The target is a fungal protein-L-isoaspartate(D-aspartate) O-methyltransferase.

Target sequence: MHAYALEYLEEYLKPGNKVLDVGSGSGYLTACMAAMVKPNGLVVGIDHVKQLVDLSISNISASNREWLDTGLIKMVTGDGRKGCIEYGPYDCIHVGAASPTEPIELINQLKNNGRMFIPIGADSQQIYVYTKDNEGRVSKDAVLGVIYVPLTDLQKQIG

Starting minibinder sequence: QMSFLLDELVKDEEFFKAFVRLLAKNKGPKKGEEVKKLVEKVKKDNKPEDYDKGVDELDEILND

Predicted complex (target, then binder):
């Protein structure tokens, strides 16, 4: 899953870019994307489970504390369905947990020339890539076909 | 915990390939090759000292 996310998002993970990572969990993909948008980039990780946010801060502090201190990474406890407007809009949005519905608030936080990778559904999920062009027109592309995800991943829905 | 990114690179082959490719594209082919050799050595030897050294090397590569 994360390998495909990196593949579809690669053109939007460039130095200086701003990224939202919804369902950030342990923080390892957050850190991966931070490495790609260095220098002068920002990755905002959001998870609704405070204990996971605390874990991600502990993990990042242990290996790359300066990334938190300099503001390259910001970790937030909150409802990822609402995005994080405080630090937005974003060049790149990764959603690591399935959305049950059309992600309107996330789409609105996507910059022109931005892209979002998001699974939509419950037991069976369809991955979508939303791309906003330089005029703000949104295209929606189904990618990777229907995916059956392990029960553990289904329990990490952003709703 | 100290090297959660290295753990994922070692255990997930497709993530490792994607990470190396993206790093090479965005930070230069030398950095991509350094990470590739690092992860391959850790996977092959599976020794604690290679892992600890790998953590330090990965941190240096990503912060350079």
């Amino acid at each position: 899953m994360h390998a495909y996310a990196l593949e579809y998002l690669e053109e939007y993970l460039k130095p200086g870019n701003k990224v939202l990572d919804v369902g950030s969990g342990s923080g390892y993909l957050t850190a991966c994307m931070a490495a790609m948008v260095k220098p002068n980039g920002l990755v905002v990780g959001i998870d609704h489970v405070k204990q996971l946010v605390d874990l991600s801060i502990s993990n990042i502090s242990a290996s790359n504390r300066e990334w938190l201190d300099t503001g390259l990474i910001k970790m937030v406890t909150g409802d990822g369905r609402k995005g994080c407007i405080e630090y937005g809009p974003y060049d790149c949005i990764h959603v690591g947990a399935a959305s049950p519905t059309e992600p309107i608030e996330l789409i609105n936080q996507l910059k022109n020339n931005g892209r979002m990778f998001i699974p939509i559904g419950a037991d069976s999920q369809q991955i979508y890539v939303y791309t906003k062009d330089n005029e703000g027109r949104v295209s929606k592309d189904a990618v990777l076909g229907v995916i059956y995800v392990p029960l553990t991943d289904l329990q990490k829905q952003i709703g | 915990q100290m090297s959660f990114l290295l753990d994922e690179l070692v255990k997930d082959e497709e993530f490792f390939k994607a990470f190396v490719r993206l790093l090479a594209k965005n930070k230069g082919p030398k950095k991509g090759e350094e990470v590739k050799k690092l992860v391959e050595k850790v996977k092959k030897d599976n020794k604690p000292e290679d892992y600890d050294k790998g953590v330090d090397e990965l941190d240096e590569i990503l912060n350079d």

All structures and binding effects here are computed rather than measured, so they may be mistaken.

Lys25Met, in the binder's second helix, is predicted to bind more weakly than the starting design. The lysine forms salt bridges with the target's Glu10 and Glu11, and the variant has no reliable placement on the target. Methionine offers similar length without the charge, which suggests that this acidic pair needs a positive partner. The starting design remains the incumbent.

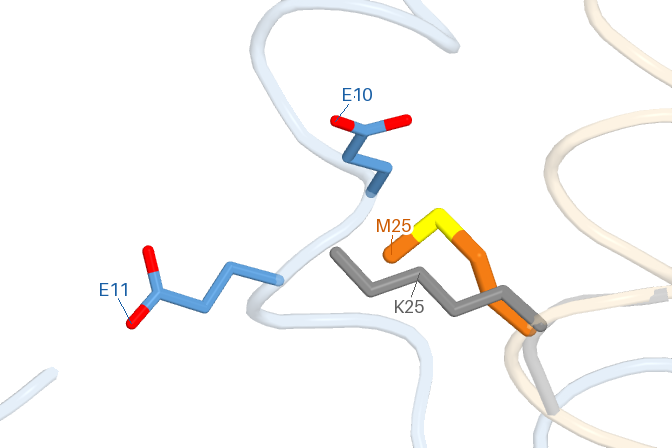
Lys25Met beside the target's Glu10 and Glu11, with the old side chain in gray, the new one in orange and target residues in blue. These views use one predicted model apiece and draw its polar contacts as dashes; only those that persist from model to model count as bonds in the text.

Gln1Ser and Phe4Tyr together give a predicted gain and become the new incumbent. At the binder's N-terminus, Gln1 only grazes the target's Asn59, whereas Ser1 makes a backbone-to-backbone hydrogen bond with the target's Ala62. In the first helix, Tyr4 keeps the phenylalanine's contacts with target residues Gly27, Tyr28 and Asn59 and adds Ala31 and Ile60. The binder's Leu5 also comes to rest against the target's Tyr28. Closer seating of this end may explain the gain, though neither swap is tested alone.

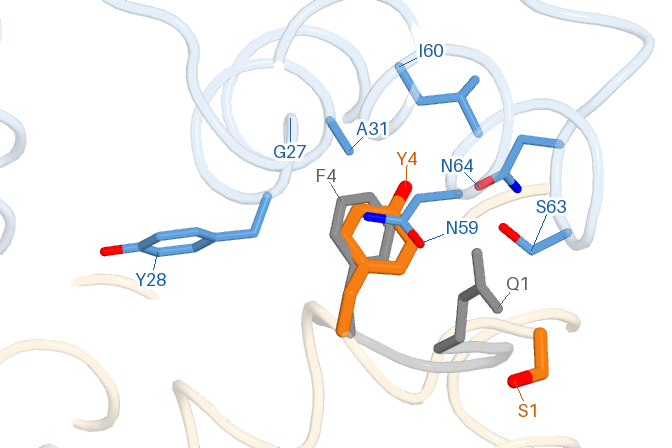
Phe4Tyr and Gln1Ser with target residues including Gly27, Tyr28, Ala31, Asn59 and Ile60.

With Lys27Gln, Pro48Gln and Asp59Thr, predicted affinity is higher, and all three are carried forward. Gln27, in the second helix, keeps a hydrogen bond to the backbone of the target's Lys38 and gains one to that of Ala35, without putting a positive charge beside the target lysine. In the fourth helix, position 48 has no lasting target contact with either residue, while Thr59 trades the aspartate's hydrogen bond to the target's Asn64 for contact with Ser63. Relief of charge repulsion is a plausible contributor, but the credit cannot be divided.

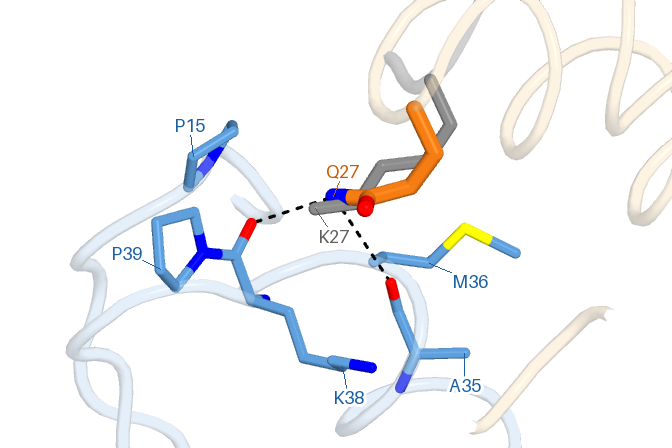
Lys27Gln near the target's Ala35, Met36 and Lys38.

Glu8Arg, Leu23Ser and Leu62Val produce a large predicted loss, and the incumbent stays. In the incumbent's first, second and fourth helices, respectively, Glu8 lies against the target's Tyr28, Leu23 against Met36 and Leu62 against Trp67. The variant cannot be placed with confidence. Shortening both leucines probably leaves hydrophobic surface uncovered, although the charge reversal could matter too.

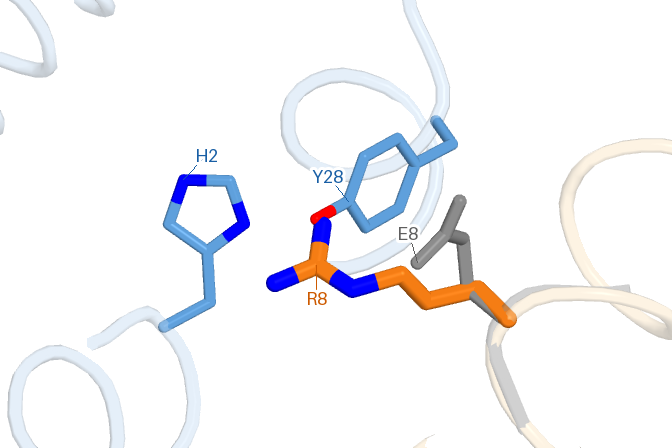
Glu8Arg near the target's His2 and Tyr28, with the variant laid onto the earlier design's pose.

Glu14Ala outperforms the incumbent in silico and replaces it. Both residues at this second-helix position only brush the target's Ala3, so direct contacts do not explain the gain. Elsewhere, the binder's Ser1 gains a backbone hydrogen bond with the target's Asn59, and its Tyr4 shifts toward the target's Ser26 and away from Gly27, Ala31 and Asn59. Alanine favors helices and may help by steadying this one.

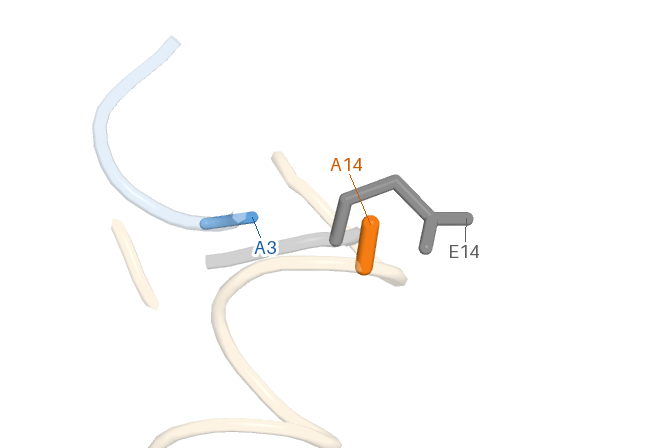
Glu14Ala beside the target's Ala3.

For Ala14Val with Leu62Tyr, the predicted effect is strongly negative, and neither is kept. The binder's Ala14 sits at the fringe of the interface, while its Leu62 nestles against the target's Ala35 and Trp67 and makes a backbone hydrogen bond with Lys38. No dependable complex emerges. Tyrosine may be too bulky for the leucine's site, and valine suits a helix less well than alanine; either could be responsible.

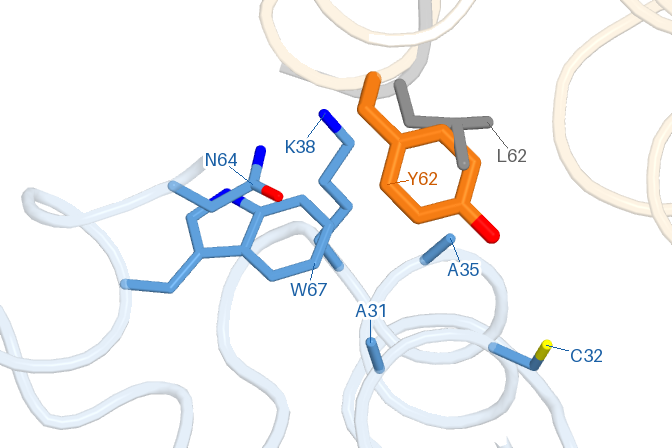
Leu62Tyr among target residues including Ala35, Lys38 and Trp67.

A variant carrying Phe15Arg, Arg21Phe and Asp64Gly is predicted to bind far more weakly and is set aside. In the incumbent's second helix, Phe15 sits among the target's His2, Ala3, Leu6 and Leu29, and Arg21 pairs with the target's Glu10. The binder's terminal Asp64 hardly reaches the target's Lys38. The variant's position is uncertain, but it would put a charge in a largely nonpolar site and remove a salt bridge, both likely costs.

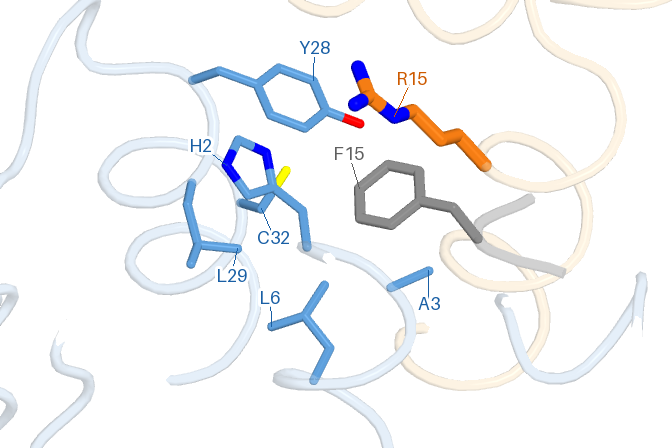
Phe15Arg among the target's His2, Ala3, Leu6, Tyr28, Leu29 and Cys32.

Tyr4Gln, Leu22Tyr and Leu23Glu underperform badly in silico, leaving the incumbent in place. The binder's Tyr4 lies against the target's Ser26 and Tyr28. In its second helix, Leu22 touches the target's Glu10, Leu13 and Met36, and Leu23 also meets Met36. Without a trustworthy model of the variant, the cause is open: a lost aromatic ring, crowding at position 22, or an acid beside the target's methionine.

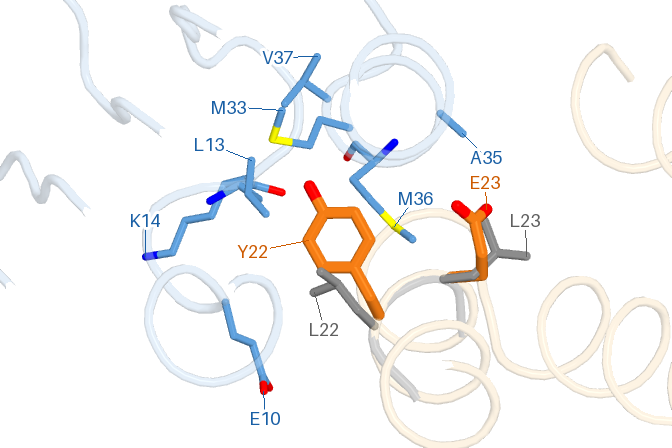
Leu22Tyr and Leu23Glu near the target's Glu10, Leu13 and Met36, with the variant laid onto the earlier design's pose.

Phe15Trp alone makes predicted affinity much lower and is not adopted. The tryptophan keeps the phenylalanine's contacts with the target's His2, Ala3, Leu6 and Leu29 and also reaches Tyr28 and Cys32. Meanwhile the binder's Ser1 loses its hold on the target's Asn59, and its Tyr4 leaves the target's Ser26. The larger ring may fit poorly enough to disturb the binder's seating. Touching more of the target does not by itself improve the prediction.

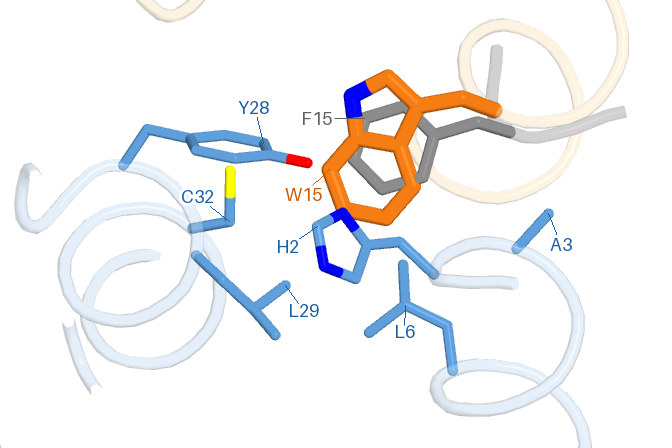
Phe15Trp among the target's His2, Ala3, Leu6, Tyr28, Leu29 and Cys32.

Leu5Val leaves predicted affinity about the same, so the incumbent stands. Either side chain rests against the target's Tyr28 from the first helix, suggesting that a smaller hydrophobic group suffices. The binder's Tyr4 moves back toward the target's Gly27, Ala31 and Asn59, and its Ser1 lets go of Asn59. That these shifts also occur without a predicted loss makes them a weak explanation for the tryptophan result.

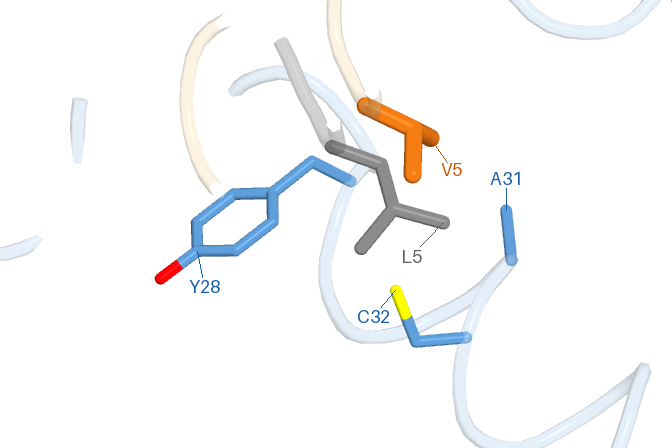
Leu5Val near the target's Tyr28, Ala31 and Cys32.

Combining Arg21Asp, Leu22Tyr and Asn26Arg in the second helix brings a steep predicted loss, and the variant is dropped. It has no credible bound arrangement. Asp21 would face the target's Glu10 with a like charge where arginine forms a salt bridge, and Tyr22 again replaces a leucine next to the target's Leu13 and Met36. Arg26 replaces an asparagine that hydrogen-bonds to the backbone of those same target residues and touches Pro15. Any of the three could do harm.

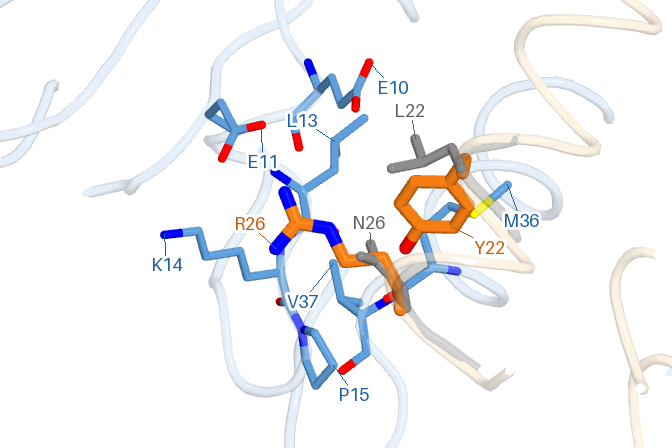
Leu22Tyr and Asn26Arg near the target's Glu10, Leu13, Pro15 and Met36, with the variant laid onto the earlier design's pose.

Lys44Arg has essentially no predicted effect, and the incumbent is retained. Neither residue at this third-helix position makes lasting contact with the target, and the positive charge is preserved, so the interface has little reason to change.

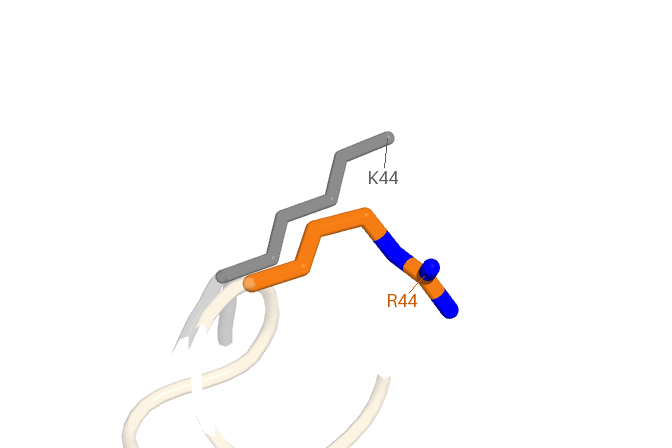
Lys44Arg, with no target residue close enough to be drawn.

Phe15Ser paired with Asp64Glu is predicted to bind much more weakly and is not carried forward. The small, polar Ser15 only skims the target's His2, Ala3 and Tyr28, giving up the ring's contacts with Leu6 and Leu29. At the binder's C-terminus, Glu64 gains a backbone hydrogen bond with the target's Lys38. The vacated nonpolar site seems the likelier cause, though the swaps are not separated.

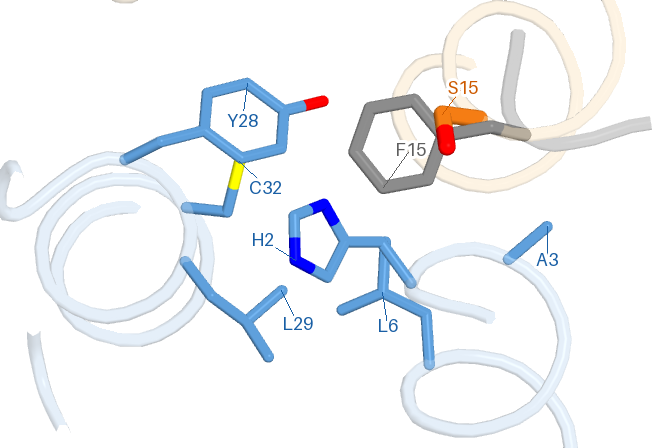
Phe15Ser among the target's His2, Ala3, Leu6, Tyr28, Leu29 and Cys32.

Predicted affinity falls sharply with Phe15Ile, Lys25Asn and Thr59Leu, so the incumbent holds. The variant does not settle into a reliable complex. Ile15 is hydrophobic but lacks the flat ring that lies against the target's Leu6 and Leu29, Asn25 cannot form salt bridges with the target's Glu10 and Glu11, and Leu59 replaces a small polar residue beside the target's Ser63. Since removing Lys25 already carries a predicted cost, this says little about isoleucine itself.

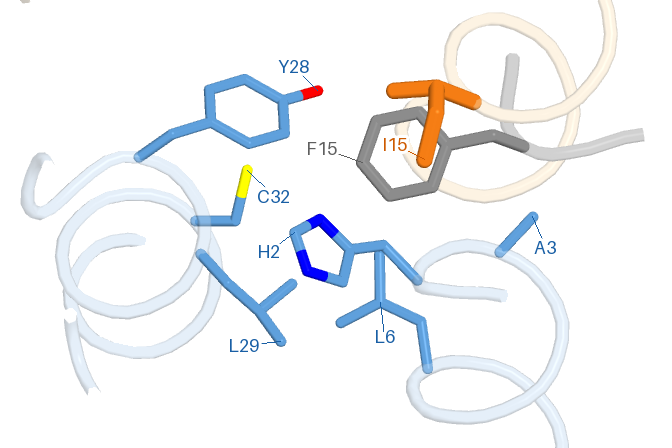
Phe15Ile among the target's His2, Ala3, Leu6, Tyr28, Leu29 and Cys32.

Leu22Ile performs on a par with the incumbent in silico and does not displace it. The isoleucine still meets the target's Glu10 and Met36 but exchanges Leu13 for Leu6, while the binder's neighboring Leu23 moves from the target's Met36 to Ala35. The site appears to accept either shape of a medium-sized aliphatic side chain.

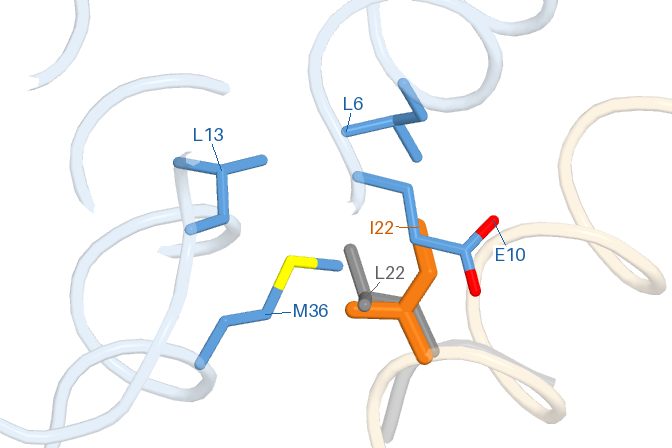
Leu22Ile among the target's Leu6, Glu10, Leu13 and Met36.

Leu5Val, Leu9Phe and Leu22Ile together are predicted to bind more tightly, and this variant becomes the incumbent. In the first helix, Leu9 has no persistent target contact, whereas Phe9 reaches the target's Cys32. Val5 stays against the target's Tyr28, Ile22 meets Leu6, Glu10 and Met36, and the binder's Phe15 now touches Tyr28 too. The valine and isoleucine swaps are each neutral alone, which points to Phe9 extending the hydrophobic contact. It is never tested alone, however, and may depend on the other two.

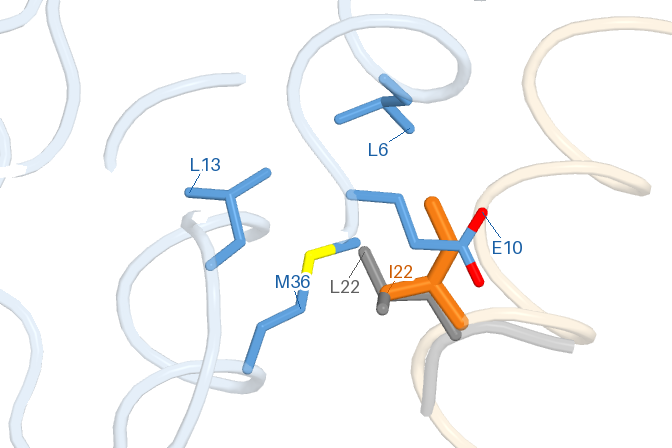
Leu22Ile in this combination, among the target's Leu6, Glu10, Leu13 and Met36.

The predicted effect of Arg21His, Leu62Glu and Asp64Glu is heavily negative, and none is kept. His21 makes a hydrogen bond to the target's Glu10 in place of the arginine's salt bridge. Glu62 still touches the target's Trp67 but loses the leucine's contact with Ala35 and its backbone hydrogen bond with Lys38. Glu64 keeps the aspartate's backbone bond to that target lysine. A weaker charge pairing and an acid in a nonpolar site are both plausible causes.

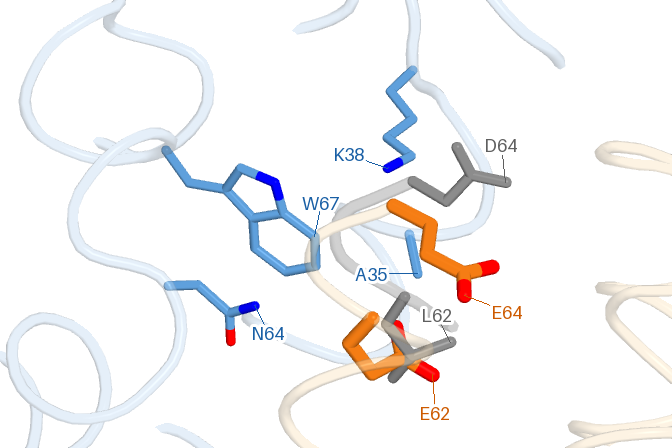
Leu62Glu and Asp64Glu near the target's Ala35, Lys38, Asn64 and Trp67.

Val5Asn gives a large predicted loss, and the incumbent keeps its valine. Asparagine still lies against the target's Tyr28, but the binder's Tyr4 loses the target's Ser26 and its Asp64 loses the backbone bond with Lys38. Since leucine and valine perform alike here, the likely problem is a polar amide where a nonpolar group should cover the ring.

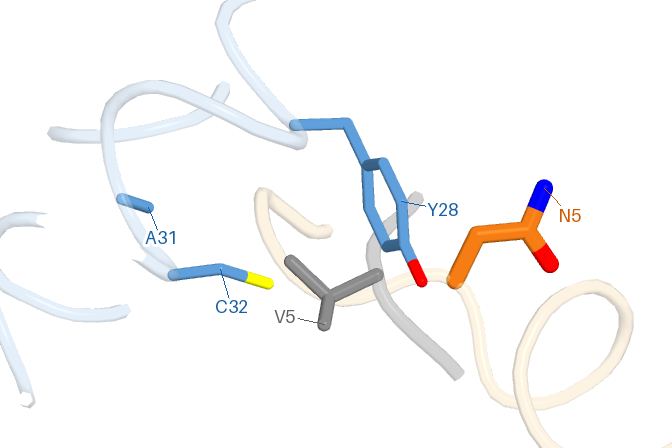
Val5Asn near the target's Tyr28, Ala31 and Cys32.

The best design overall carries Gln1Ser, Phe4Tyr, Leu5Val, Leu9Phe, Glu14Ala, Leu22Ile, Lys27Gln, Pro48Gln and Asp59Thr. It far outperforms the starting design in silico, and its interface is modelled with confidence.

Final sequence: SMSYVLDEFVKDEAFFKAFVRILAKNQGPKKGEEVKKLVEKVKKDNKQEDYDKGVDELTEILND

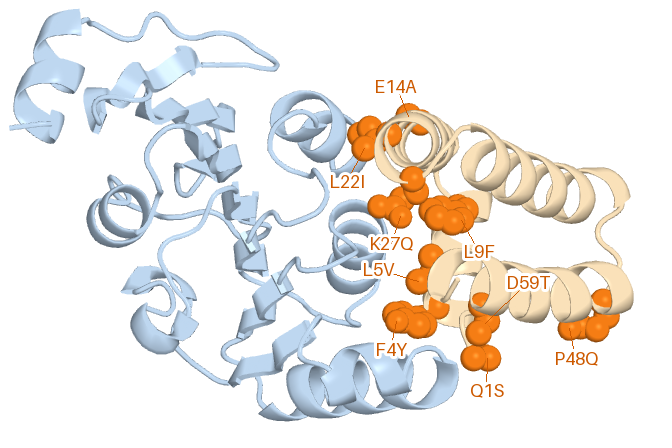
The whole final complex, with the target in pale blue, the binder in pale orange and side chains that differ from the start as orange spheres.

Against this target, the predictions favor a closely fitted hydrophobic center. The binder's Phe15 sits among the target's His2, Ala3, Leu6, Tyr28, Leu29 and Cys32, and every variant replacing it does much worse in silico, though only tryptophan is tested alone. Around it, the binder's Tyr4 and a leucine or valine at position 5 cover the target's Tyr28, while Phe9 and Phe19 meet Cys32. Leucine or isoleucine at binder position 22 suits the target's Met36, with Leu23 and Leu62 against its Ala35 and Leu62 also against Trp67.

At the rim, the predictions favor positive charge at binder position 25, and probably 21, opposite the target's Glu10 and Glu11. The binder's neutral amides Asn26, Gln27 and Asn63 supply hydrogen bonds to the target's backbone, and alanine is preferred to glutamate at binder position 14. The clearest things to avoid in the binder are a larger ring at 15, a polar amide at 5 and loss of the charge at 25. Tyrosine at 22 or 62, and polar or acidic residues in place of Leu23 or Leu62, also look unfavorable in the predictions, but that evidence comes only from combined swaps.